The target is a bacterial bis(5'-adenosyl)-triphosphatase.

Target sequence: MRCPFCSPALDQAQVILENVHCLFLQQPEPVLIGSGLIIPRQHRETLFDLTGEEWEATFSLLTQAKALLDQRYAPAGYNIGWNCGQVGGQEVFHAHLHVIPRYQDEPLAGKGIRYWLKQDSNKRSR

Starting nanobody (VHH), numbered sequentially along the chain: EVQLVESGGGLVQPGGSLRLSCAASGFTIKDYIMSWVRQAPGKGLEWIGRIGFRDNTKYNPSLQSLVTISRDNSKNTLYLQMNSLRAEDTATYYCARVNIITELPQYWGQGTTVTVSS

Predicted complex (target, then binder):
Amino acid sequence: MRCPFCSPALDQAQVILENVHCLFLQQPEPVLIGSGLIIPRQHRETLFDLTGEEWEATFSLLTQAKALLDQRYAPAGYNIGWNCGQVGGQEVFHAHLHVIPRYQDEPLAGKGIRYWLKQDSNKRSR
Amino acid sequence: EVQLVESGGGLVQPGGSLRLSCAASGFTIKDYIMSWVRQAPGKGLEWIGRIGFRDNTKYNPSLQSLVTISRDNSKNTLYLQMNSLRAEDTATYYCARVNIITELPQYWGQGTTVTVSS
């Protein structure tokens, strides 16, 4: 199976920032304005498979991405996180860190990444 | 060129079943996350579900017991099986290829219309 985040499949037009180990990818969208992904250049399935150097490069690029997004969009906050494994909602098995700017005028402003997970309908049957 | 063509819609009686097809060209369907979405007359878009890498499926909880998404990679075709159809399932049904960065539909088909009526 060809990984969509690996060369040559990856669309280089989506690469906004990069460093030695990681890429920041972005595609315009109407709802989560400014959101993007930080990925390692090497194929790793989850963040738990990152090397120490890849982990440090991820944080370094996140800092640059935040500076860029602050300047361009002036968001009021961020949600930043990983989905690991199918049960955690991971659909592409190349590690990717979601970088999601948040804005005060969103209908869901103030709702964090746990909001929907805490619904009573998500209670386990045991 | 990316193209998606839905088919298999039509008139069906309440309680019936229907399988919709989505023929893909210009890309290999198994390499992408694919989704089904519907729009009832006068309503907004409603997400039905998606099938992703390793054939992992996710469904709208309200439809989960009624639908099954599958694909046949040898035919480059996505399927939506619908069972126990009701009048409220009357809609135009679309397949879409999902953008892996935004997780939103990027390329859409023209849709196929399903009418559930006695």

All structures and binding outcomes here are computed predictions, not measurements.

Round 1 makes the edit I33K in the binder's CDR1, and the predicted strength of binding shrinks. The edit replaces a branched hydrocarbon with a long, positively charged side chain. Neither the starting design nor the variant can be placed reliably on the target, so no contact explains the loss. The starting design remains the parent sequence, the best design so far and the one that receives the next edit.

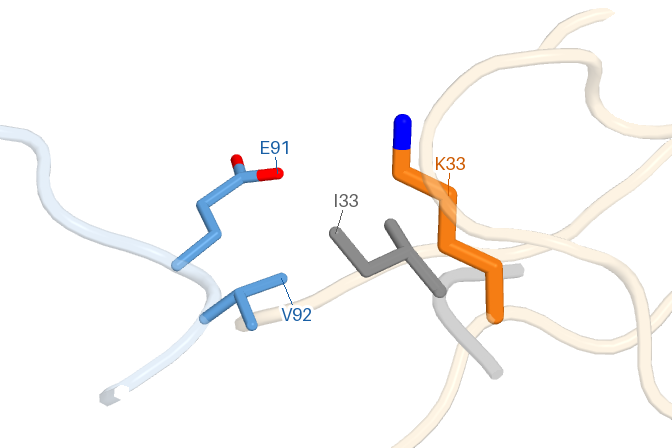
I33K near target E91 and V92, with the old side chain in gray, the new one in orange and target residues in blue. Each close-up shows one of several predicted models, with close polar atoms joined by dashes; the discussion ignores those that don't recur across predictions.

Round 2 tests Y32W, also in CDR1, and the prediction is a probable wash. The larger aromatic ring rests against target P4, whereas the parent sequence has no dependable pose for comparison. Tryptophan often pairs well with proline, but the contact brings no clear advantage here, and Y32 stays.

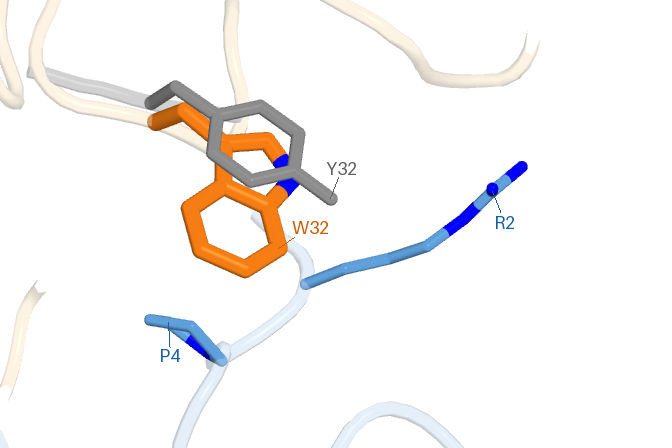
Y32W shown with target R2 and P4.

In round 3, N56G in CDR2 is modelled as roughly equivalent to the parent sequence. Glycine removes a polar amide and gives the backbone more freedom. The binder's position is uncertain with either residue, so the result says little about their surroundings. The edit is not kept.

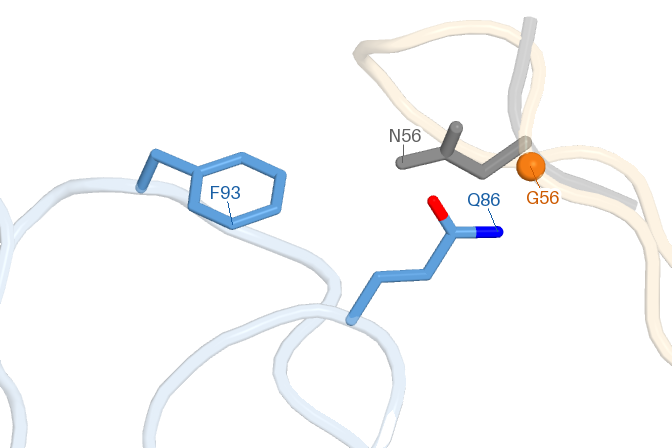
N56G shown with target Q86 and F93.

Round 4 introduces I101R in CDR3, and the variant's affinity is estimated to be lower than that of the parent sequence. Neither version has a trustworthy pose. Arginine is costly to remove from water, which could matter if this position needs to be buried, but that is an inference from chemistry alone.

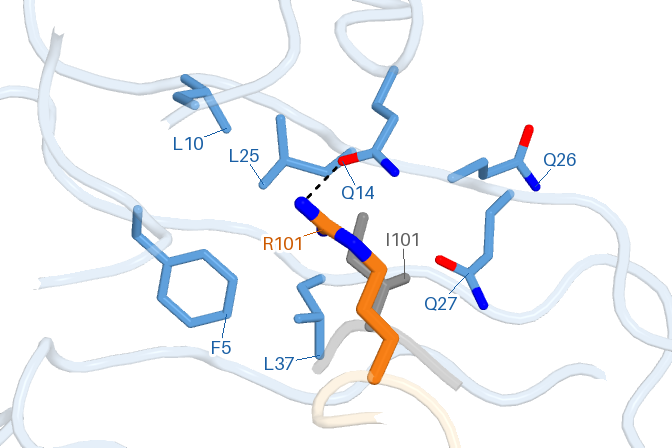
I101R among target residues including Q14, L25, Q26, Q27 and L37.

With I101K in place in round 5, the binder is expected to bind the target worse. Contacts again cannot be assigned. Lysine and arginine both add length and positive charge, and their shared result suggests that at least one of these is unwelcome here. The parent sequence keeps I101.

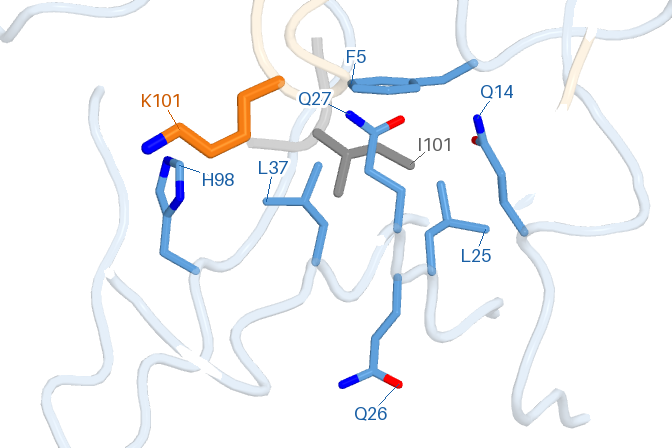
I101K among target residues including F5, L25, Q27, L37 and H98.

For the N99F variant in round 6, computed binding weakens. This CDR3 edit exchanges a small hydrogen-bonding side chain for a bulky nonpolar ring. With no settled geometry before or after, the effect of size cannot be separated from that of polarity, and the edit is dropped.

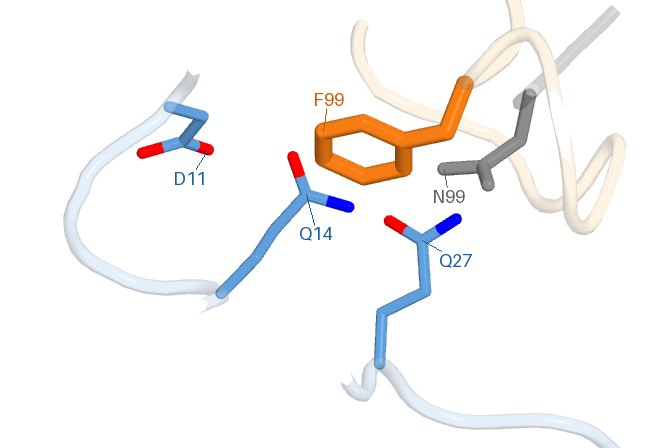
N99F shown with target D11, Q14 and Q27.

Round 7 places R54W in CDR2, a probable impairment to predicted binding. Tryptophan keeps a large, flat group at the position but gives up the positive charge of arginine. Neither complex is defined well enough to show which target residues feel the change. R54 is retained.

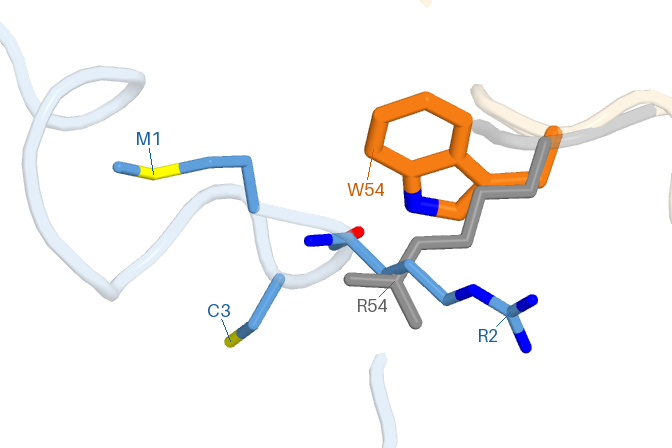
R54W near target M1, R2 and C3, with the old binder laid onto the new pose.

Round 8 compares I100W in CDR3 with the parent sequence, and modelled binding is weaker. Both residues are hydrophobic, so more nonpolar surface is not sufficient by itself. The indole may be too large for the space available, although there is no reliable pose in which to check its fit. The edit is set aside.

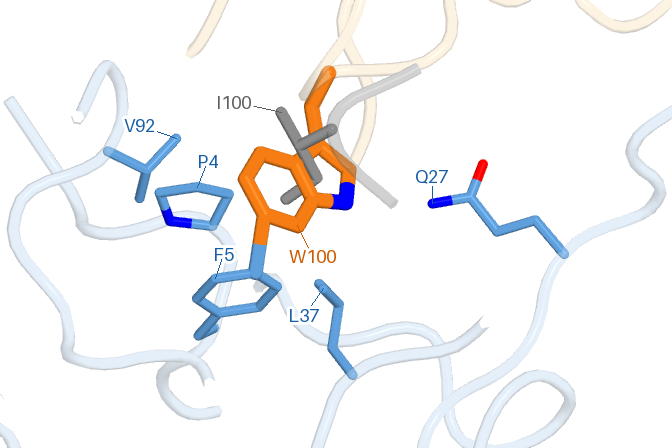
I100W shown with target P4, F5, Q27, L37 and V92.

In round 9, the affinity of the N99T variant is estimated to be below that of the parent sequence. Threonine is small and polar, so bulk alone cannot account for both results at this CDR3 position. The amide or backbone preferences of asparagine may matter, but the binder's placement remains unresolved. N99 stays.

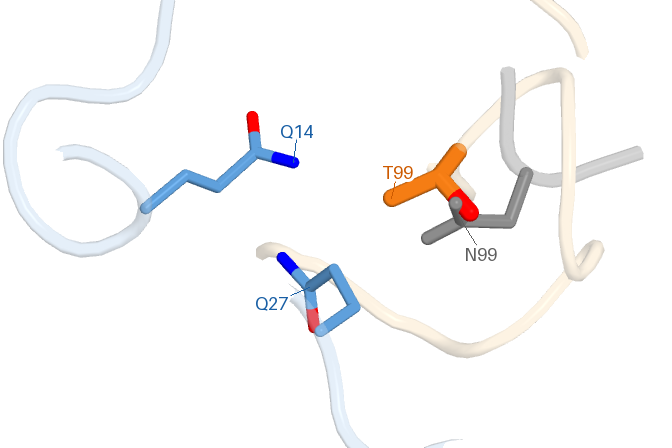
N99T shown with target Q14 and Q27.

With I101T in round 10, the binder is predicted to hold the target less well. Threonine keeps the branching of isoleucine but is shorter and carries a hydroxyl. No dependable contacts are available, yet arginine, lysine and threonine all make this CDR3 position more polar, which suggests that its hydrophobic character is useful. The starting design is still the parent sequence.

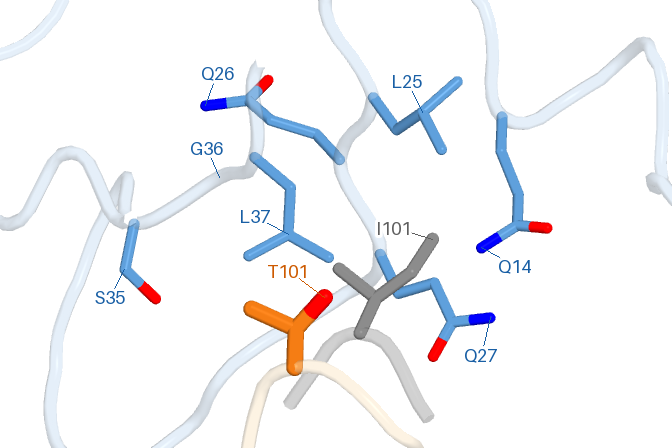
I101T among target residues including Q14, L25, Q26, Q27 and L37.

Round 11 makes the edit I100V in CDR3, and the predicted strength of binding grows greatly. Where the parent sequence has no well-defined pose, the variant seats V100 against target P4, F5 and V92. These residues form a nonpolar patch suited to a small hydrocarbon side chain. Valine is only one carbon smaller than isoleucine, and the much larger tryptophan fares worse than either, so a tight limit on space is a reasonable inference. The I100V variant becomes the parent sequence.

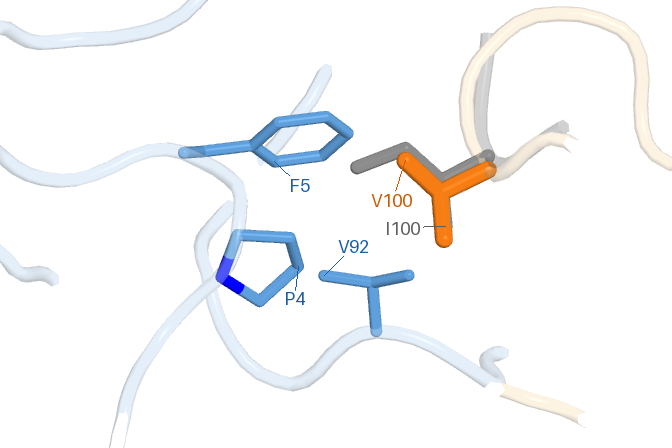
I100V shown with target P4, F5 and V92.

Round 12 tests N56I in CDR2, and the prediction is a probable improvement. N56 touches target Q86, while I56 keeps that contact and also reaches target F93. An aliphatic side chain suits a phenyl ring better than a polar amide does, so the added nonpolar contact is a likely source of the gain. The neutral result for glycine, though obtained in an earlier background, fits the idea that asparagine contributes little. N56I is carried forward with I100V.

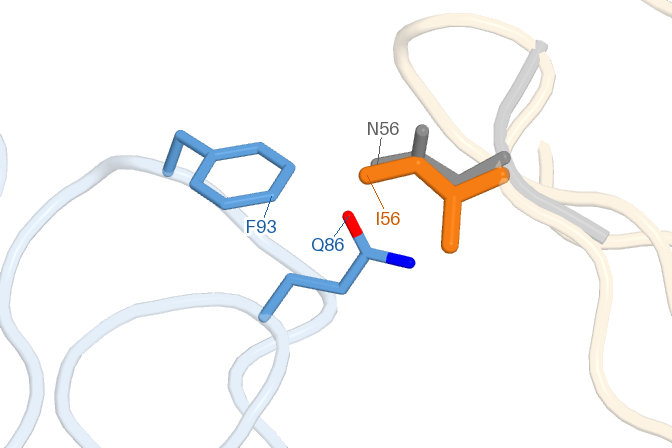
N56I shown with target Q86 and F93.

In round 13, T102Y in CDR3 gives far weaker modelled binding than the parent sequence. T102 lies against target Q27 and E29, and tyrosine keeps both while adding P28 and P30. Next to it, however, binder I101 loses target Q26 and L37 and picks up F5. The large ring appears to gain its own contacts by shifting its neighbor out of a better position, so an edit has to be judged across the whole loop. T102 is retained.

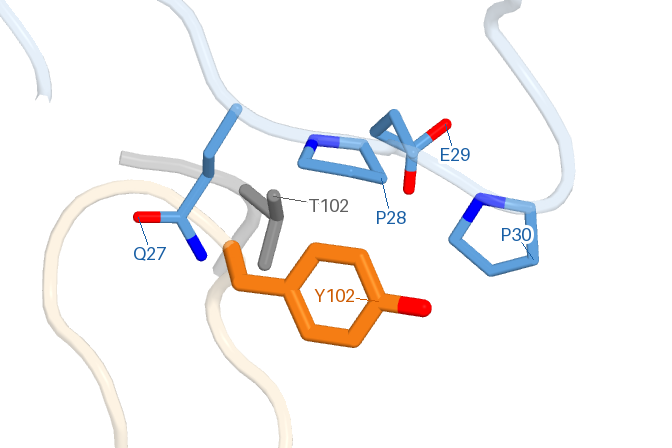
T102Y shown with target Q27, P28, E29 and P30.

Round 14 introduces R54Y in CDR2, and affinity is estimated to be much lower than that of the parent sequence. R54 forms a salt bridge with target E45 and leans on target F93, whereas the tyrosine variant can no longer be positioned with confidence. An aromatic ring might replace the contact with F93, but it cannot supply a positive partner for E45. Loss of that charge is a plausible cause and also fits the earlier tryptophan result. The edit is discarded.

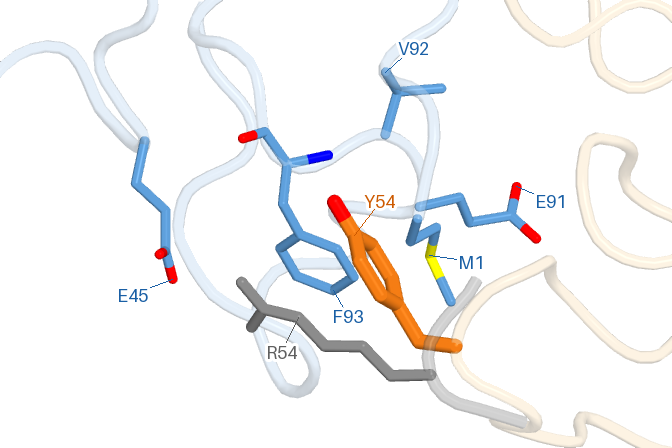
R54Y near target E45, E91, V92 and F93, with the variant laid onto the earlier design's pose.

With F53L in CDR2 in round 15, the binder is expected to bind worse. F53 spans target P4, V92 and F93, linking the surfaces touched by binder V100 and I56. Leucine loses these contacts and meets only target M1. Although it is also hydrophobic, it seems to lack the reach and flat face needed to cover this patch. The parent sequence keeps F53.

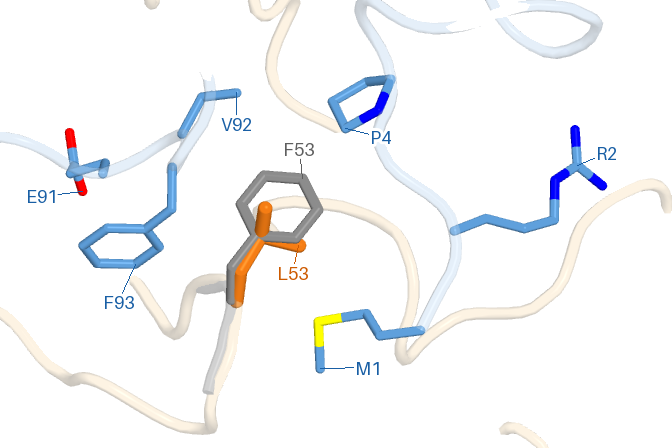
F53L among target residues including M1, P4, V92 and F93.

For the E103M variant in round 16, computed binding strengthens. In the parent sequence, this CDR3 glutamate sits close to target E91, bringing two negative charges together. Methionine is similarly long and flexible but uncharged, and it rests against E91. The gain may come from relieved repulsion, the new contact or both, and this edit cannot distinguish them. E103M joins the parent sequence.

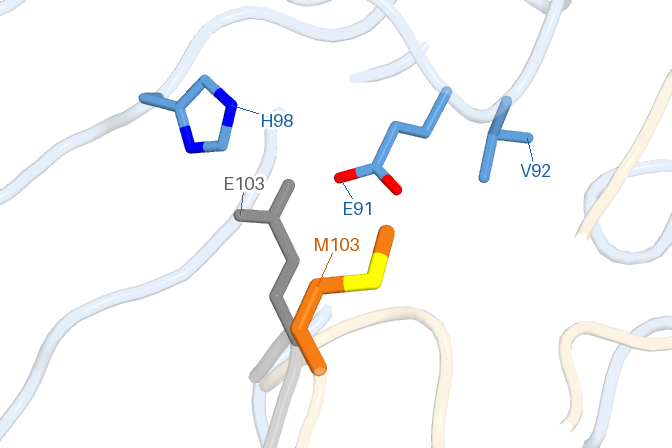
E103M shown with target E91, V92 and H98.

Round 17 tests K30E in CDR1, a probable wash for predicted binding. Neither lysine nor glutamate makes a lasting contact with the target, which may be why the charge reversal is tolerated. Elsewhere, binder N99 gains a hydrogen bond to target Q14, but this brings no clear overall benefit. The edit is not carried forward.

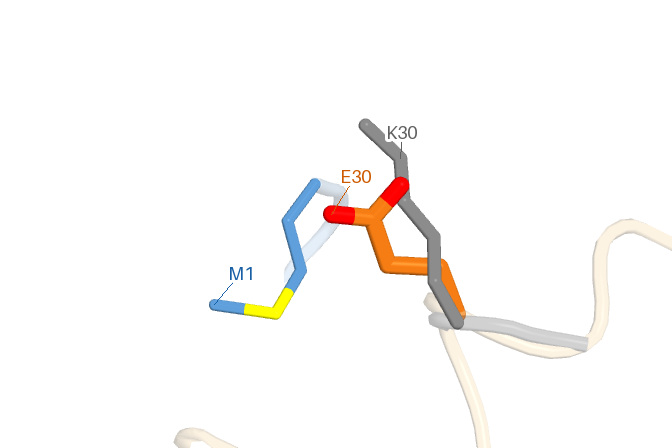
K30E shown with target M1.

The best design overall is the round 16 variant, which combines N56I, I100V and E103M. It is predicted to bind far better than the starting design, and its interface is modelled with confidence.

Final sequence: EVQLVESGGGLVQPGGSLRLSCAASGFTIKDYIMSWVRQAPGKGLEWIGRIGFRDITKYNPSLQSLVTISRDNSKNTLYLQMNSLRAEDTATYYCARVNVITMLPQYWGQGTTVTVSS

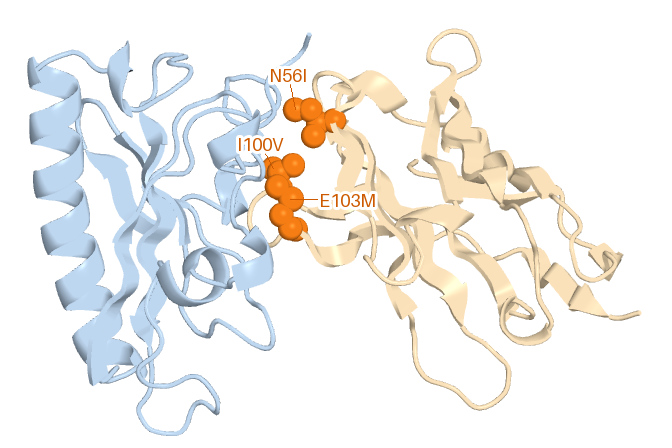
The whole final complex, with the target in pale blue, the binder in pale orange and the side chains from N56I, I100V and E103M as orange spheres.

The predictions favor a binder that covers the target's nonpolar P4, F5, V92 and F93 with closely fitted side chains. That means a small hydrophobic valine at binder position 100, an aromatic ring at 53 and an aliphatic residue at 56 that reaches target F93. In CDR3, they also favor a hydrophobic isoleucine at 101, lying against target Q14, L25, Q26, Q27 and L37, and a compact threonine at 102 beside target Q27 and E29.

Around these contacts, the favored charges complement the target's acidic residues. Binder R54 pairs with target E45, and an uncharged residue is preferred at 103, next to target E91. Binder R50 and K58 form salt bridges with that same glutamate, while binder D31 and L104 touch target R2 and P30, respectively, although no edit tests these four positions.

The predictions disfavor bulky rings at binder positions 100 and 102, polar or positively charged residues at 101, and a negative charge near target E91. They also argue against giving up the ring at 53, the arginine at 54 or the asparagine at 99. A larger side chain that touches more of the target can still lower predicted affinity, particularly when a neighboring residue loses contacts in the exchange.